Interviewer: The target is a DUF6817 domain-containing protein from Actinomycetes.

Target sequence: MGTFQDLGSLLLVRGADELDHAGGTLYVHLHRVAKRLTSLGASETLVIAGLAHAAYGTDGFPTHLFDWQQERPVLEAVIGPEAELLVYRYGSCERETSWRDLAEHRTVTDRFTGTSEELSTEELRDLIDLTIVNELDVLDHAPAVGSRLRAYLQELIPRWQSLASPAVYADASQVLQL

Starting minibinder: SELDEILEEIAEMQRQIAAVQRKLRRVEGDVGSMSPAERERRARKLRAKIRFLKYLVFIFRRFYYAVYDKLQ

The predicted pose of the binder on its target:
Amino acid sequence: MGTFQDLGSLLLVRGADELDHAGGTLYVHLHRVAKRLTSLGASETLVIAGLAHAAYGTDGFPTHLFDWQQERPVLEAVIGPEAELLVYRYGSCERETSWRDLAEHRTVTDRFTGTSEELSTEELRDLIDLTIVNELDVLDHAPAVGSRLRAYLQELIPRWQSLASPAVYADASQVLQL
Amino acid sequence: SELDEILEEIAEMQRQIAAVQRKLRRVEGDVGSMSPAERERRARKLRAKIRFLKYLVFIFRRFYYAVYDKLQ
């Protein structure tokens, strides 16, 4: 409650409401992702990470709100180490090498450092739940990418069925008609 | 081909980026006809549009490689 409000304020200070994104601004997008995670029964840690997930940018998003080299302590002080680590993992994940076969190799490549790390079952679930909910939000709110993103996710997301929580996978299955 | 279609969509978005960049330069240079605050407000909106279009270009490049991989 207090953490969620403090994070929302920090995102505004960092300009999240001035960046265009799917369906409006980055700020609005981040709140939709957090709200959807809440509705799917996600932990408070995952919901907070969802609200902050673009803090260090993501693979392909050209802007970030925090410098990953110097400002991780700033975000960590607001959201705690568990949520901050998930935000870091989401932002640093090199999607080309990590996503397609994640259920098999269970390893993410950090695009900032070039290193790779095998994740636990619970870490993989948090990362993939966040990823799925985020991609569904983009699908719902960015008509310019609509049919191509839908086809891409229809192929990709079933590969993650063993990783995702049942509630998140069910939401994706319904949206994508899997 | 589907790869050619994706490349043309990327090229169109790059043309839109260039057009918005030209509009941004015009707004930034228009010191005599609008207040500094209004000029900055307009420039900020145009910069945000450029950033989002660049994000869409990146997304479409992922589609290109996903389709390319299927064809292998």

All structures and binding effects here are computed, not measured.

What does F52L do in the binder's second helix?

Designer: Predicted binding is reduced. Leucine removes an aromatic ring, but neither design has a reliable placement on the target, so contacts cannot explain the loss. The starting design remains the template, our best so far.

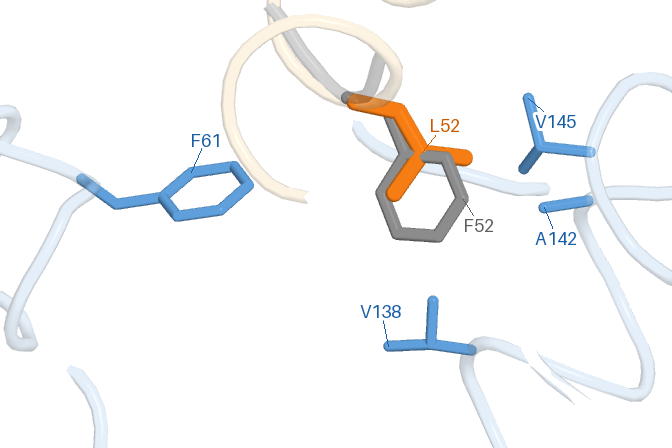
F52L near target Phe61, Val138, Ala142 and Val145, with the old binder overlaid on the new pose (old side chain gray, new orange, target blue). In every panel, a dashed line is a polar contact in that particular model; a bond that most other predictions lack is treated as absent in the text.

Interviewer: And Y55M with F63Y, on the same helix?

Designer: The predicted effect is negative. One ring becomes a flexible chain and another gains a hydroxyl, but the binding mode stays uncertain, and neither replacement can be blamed alone.

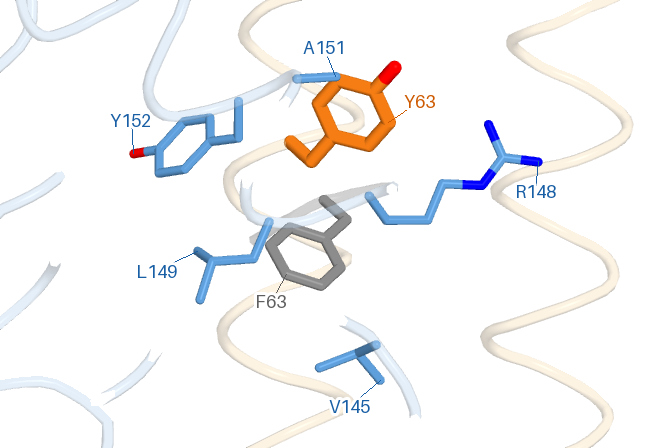
F63Y near target Val145, Arg148, Leu149 and Tyr152.

Interviewer: What about E9K, in the first helix?

Designer: It reduces predicted binding. The side chain switches from negative to positive, though with no dependable model of either complex, the cause is unclear.

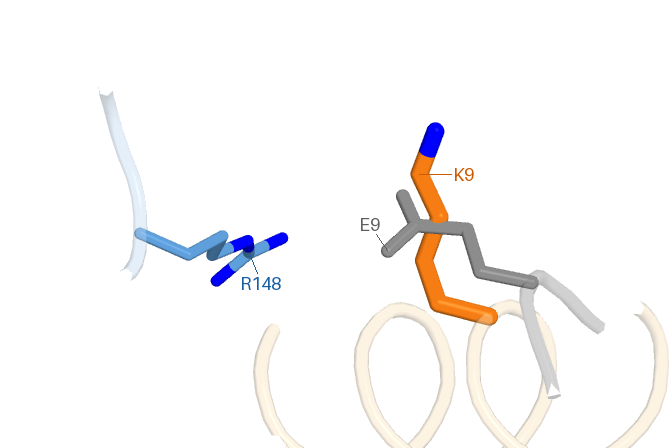
E9K beside target Arg148.

Interviewer: How does Y55W fare?

Designer: Predicted binding is essentially unchanged. The larger ring leaves the binder's placement unresolved, and the template keeps Tyr55.

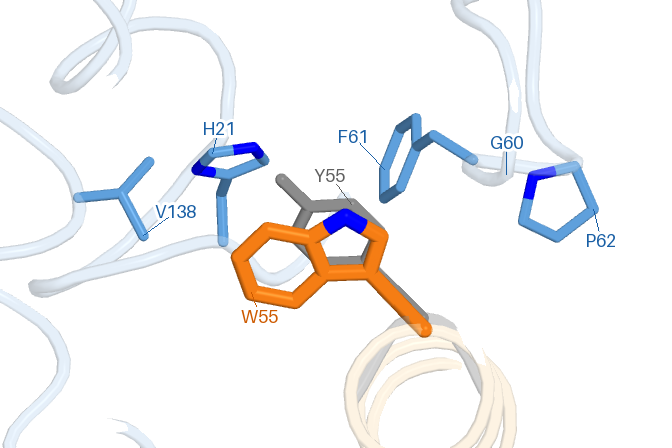
Y55W near target His21, Gly60, Phe61 and Pro62.

Interviewer: And I6W, in the first helix?

Designer: This mutant has a negative predicted effect. Tryptophan adds considerable bulk, but there are no trustworthy contacts to interpret.

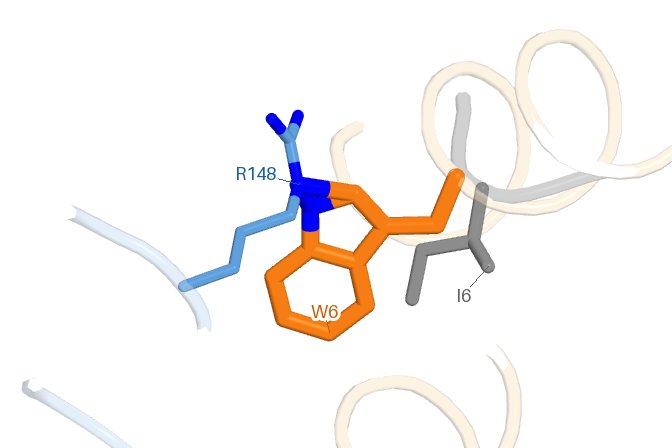
I6W beside target Arg148.

Interviewer: What happens with M13F and Y65N, one on each helix?

Designer: Predicted binding is greatly improved, and this becomes the template. The previously unplaced binder now has a defined position, with its Phe13 grazing target Ala144 and its Asn65 just reaching target Glu96. Such light contacts hardly explain so large a gain, and neither replacement can take sole credit.

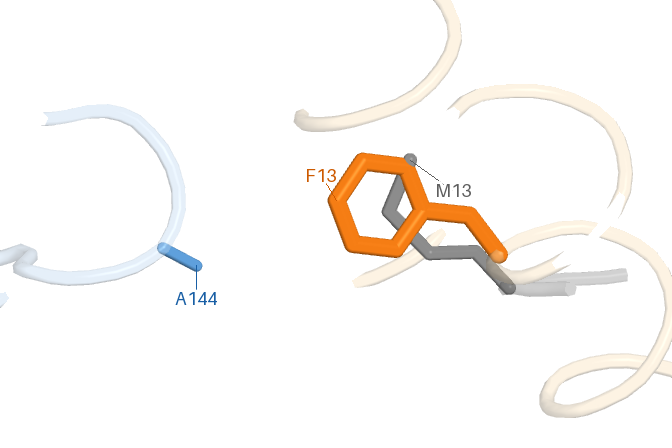
M13F beside target Ala144.

Interviewer: From there, what do Y55N and F63W do?

Designer: The predicted effect is strongly negative. In the template, Tyr55 rests against target Phe61, and Phe63 against target Arg148, Leu149 and Tyr152. The mutant no longer docks convincingly. Lost aromatic packing at 55, crowding at 63, or both could be responsible.

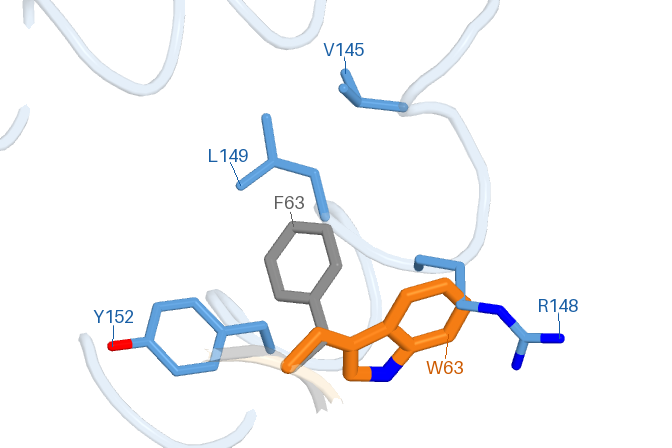
F63W overlaid on the earlier pose, near target Val145, Arg148, Leu149 and Tyr152.

Interviewer: And F63V alone?

Designer: Predicted binding improves, so Val63 is carried forward. It keeps the packing against target Arg148 and Tyr152 while giving up Leu149, and binder Arg62 gains a salt bridge to target Glu135. The smaller side chain may let the helix settle more comfortably.

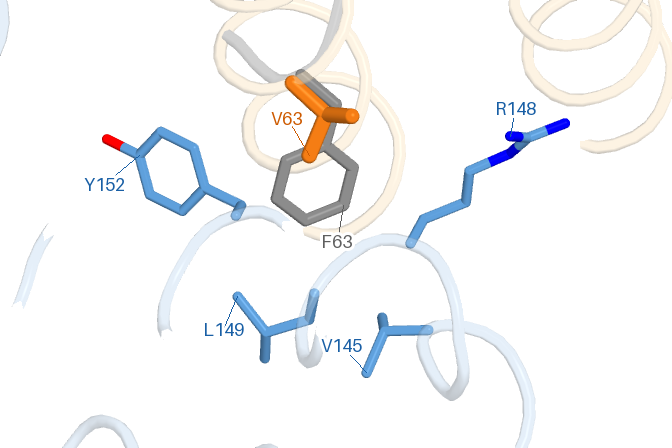
F63V near target Val145, Arg148, Leu149 and Tyr152.

Interviewer: What does F13W do?

Designer: It lowers predicted binding. Both rings lie against target Ala144, so the contacts don't distinguish them. Tryptophan may simply be too bulky here.

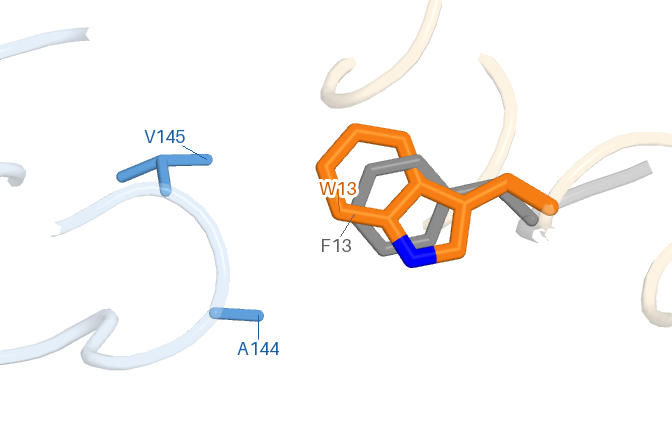
F13W near target Ala144 and Val145.

Interviewer: How about R51A, in the second helix?

Designer: The predicted effect is strongly positive, giving a new template. Binder Arg51 hydrogen-bonds to target Thr63, whereas alanine sits against target Pro62. A methyl group plausibly suits proline's nonpolar ring better than a long, charged chain does. The gain comes even though binder Asp69 now approaches the similarly charged target Glu96.

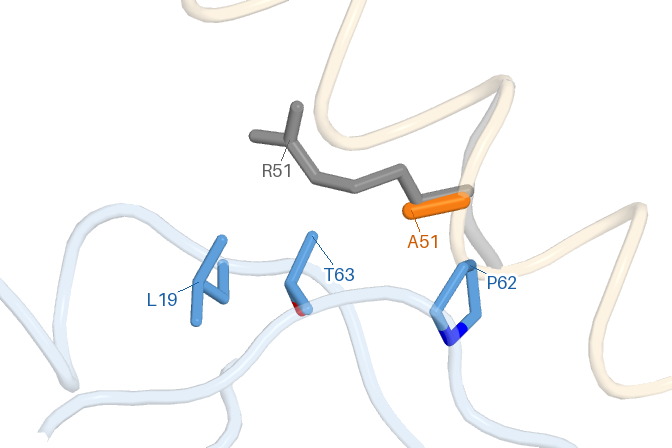
R51A near target Leu19, Pro62 and Thr63.

Interviewer: And A48V with F52Y, nearby on that helix?

Designer: Predicted binding is sharply reduced. The template's Ala48 touches target Leu19, and its Phe52 lies along target Asp20, His21 and Ala22. With both replacements, the binder's placement becomes uncertain. Valine's branching or tyrosine's hydroxyl may fit poorly against this loop, but their effects cannot be separated.

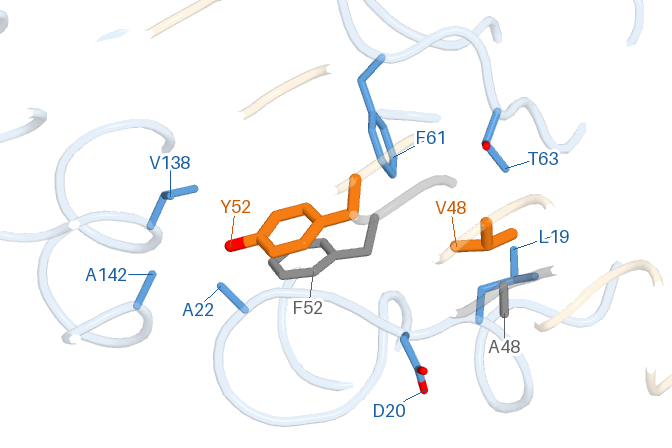
F52Y and A48V near target Leu19, Asp20, Ala22 and Phe61.

Interviewer: What does I6W do on this template?

Designer: Here the predicted effect is strongly negative. Binder Ile6 packs against target Arg148, while the tryptophan mutant has no reliable binding mode. The large ring probably lacks room, which would also fit its earlier loss.

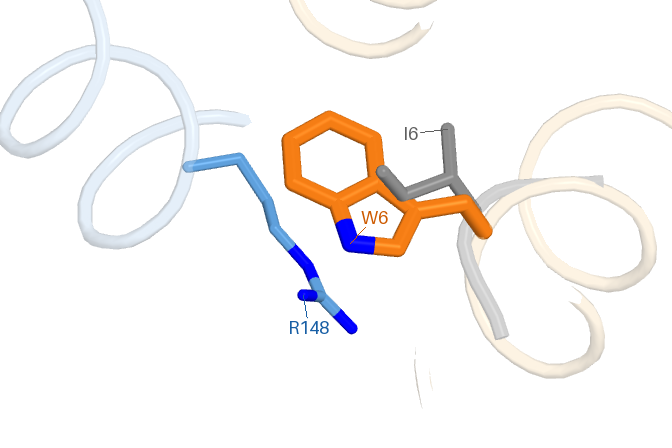
I6W beside target Arg148.

Interviewer: What about A48N?

Designer: The predicted effect is neutral, and Ala48 stays. Asparagine retains the contact with target Leu19 and adds a hydrogen bond to the backbone of target Glu18, while binder Asp69 is no longer close to target Glu96. Perhaps the new bond only repays the cost of stripping water from the amide.

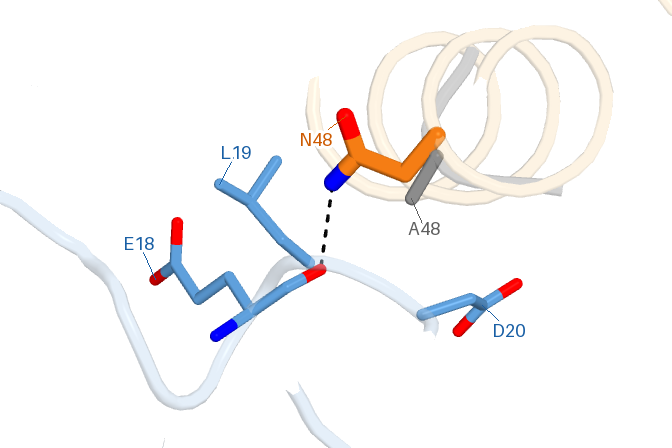
A48N near target Glu18, Leu19 and Asp20.

Interviewer: And F58A, in the second helix?

Designer: Predicted binding is improved, and Ala58 joins the template. Phenylalanine contacts target Asp59 and Gly60, whereas alanine touches only Gly60. Binder Arg62 loses its packing against target Trp99, but the like-charge pairing of binder Asp69 with target Glu96 also disappears. A48N removes that pairing without benefit, so a better fit against the loop seems the likelier explanation.

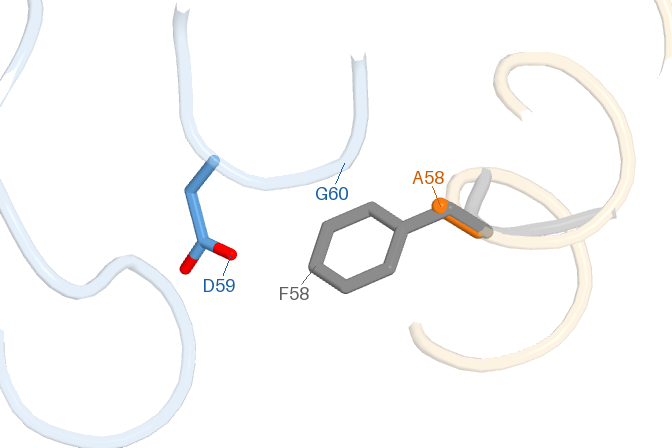
F58A near target Asp59 and Gly60.

Interviewer: How does F13I compare?

Designer: Predicted binding stays about the same, so Phe13 remains. Isoleucine loses the contact with target Ala144 and finds no lasting partner, while binder Leu56 and Ile59 gain packing against target Val145. These changes may offset each other.

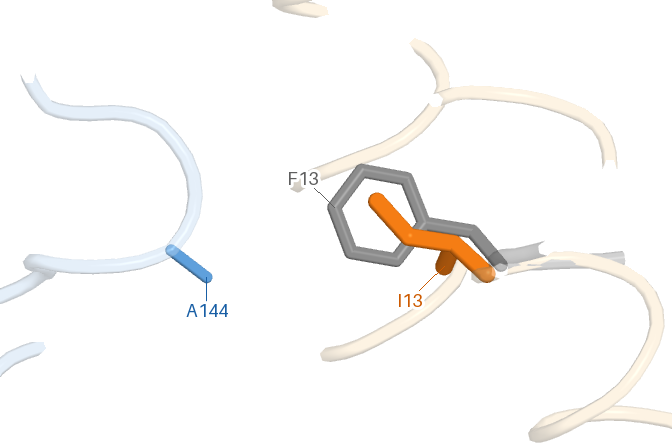
F13I beside target Ala144.

Interviewer: And N65R?

Designer: It leaves predicted binding essentially unchanged, and the template keeps Asn65. Asparagine hydrogen-bonds to and packs against target Glu96, while arginine forms a salt bridge with it. Either polar interaction seems to serve.

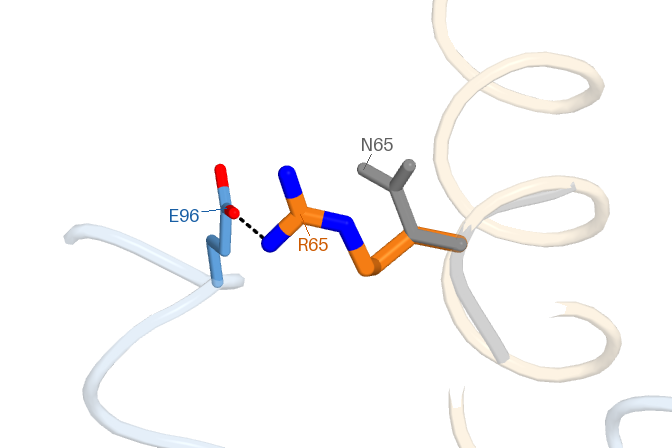
N65R beside target Glu96.

Interviewer: Which design is best overall?

Designer: The one carrying M13F, R51A, F58A, F63V and Y65N, whose predicted binding is greatly improved over the start.

Its sequence: SELDEILEEIAEFQRQIAAVQRKLRRVEGDVGSMSPAERERRARKLRAKIAFLKYLVAIFRRVYNAVYDKLQ

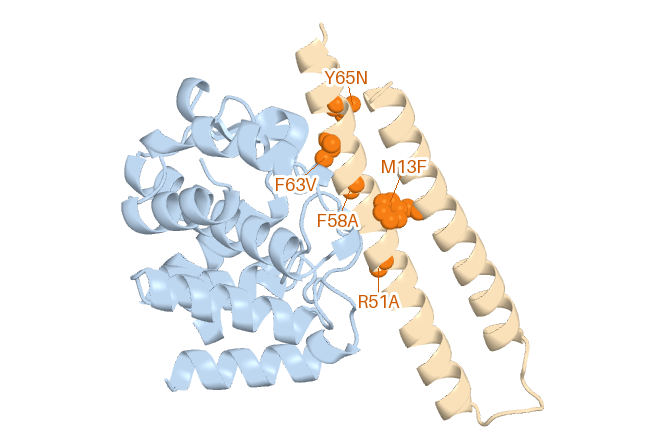
The final complex, with the target pale blue, the binder pale orange and side chains that differ from the start as orange spheres.

Interviewer: What does this target want from a binder?

Designer: The predictions favor a mix of aromatic and small side chains against the target's loops. Binder Phe52 lies along target Asp20, His21 and Ala22, and binder Tyr55 meets target His21 and Phe61. Alanine is preferred at binder positions 51 and 58, facing target Pro62 and Gly60.

On the target's helices, Arg148 is the focus. The binder's acidic Glu2, Glu5 and Glu9 form salt bridges with it, while its hydrophobic Ile6, Phe60 and Val63 pack against it. Compact Val63 and Ala66 also meet target Tyr152. Binder Arg44 and Lys70 pair with target Glu18 and Glu155, respectively. Binder position 65 accepts asparagine or arginine opposite target Glu96, and position 13 accepts phenylalanine or isoleucine.

The predictions argue against tryptophan at binder positions 6 and 13, lysine at 9, arginine at 51, and phenylalanine at 58 or 63. Replacing Phe52 or removing the ring at 55 also looks risky, although that evidence comes from paired replacements or uncertain structures. Overall, they favor side chains sized to their site over added bulk or an extra hydrogen bond.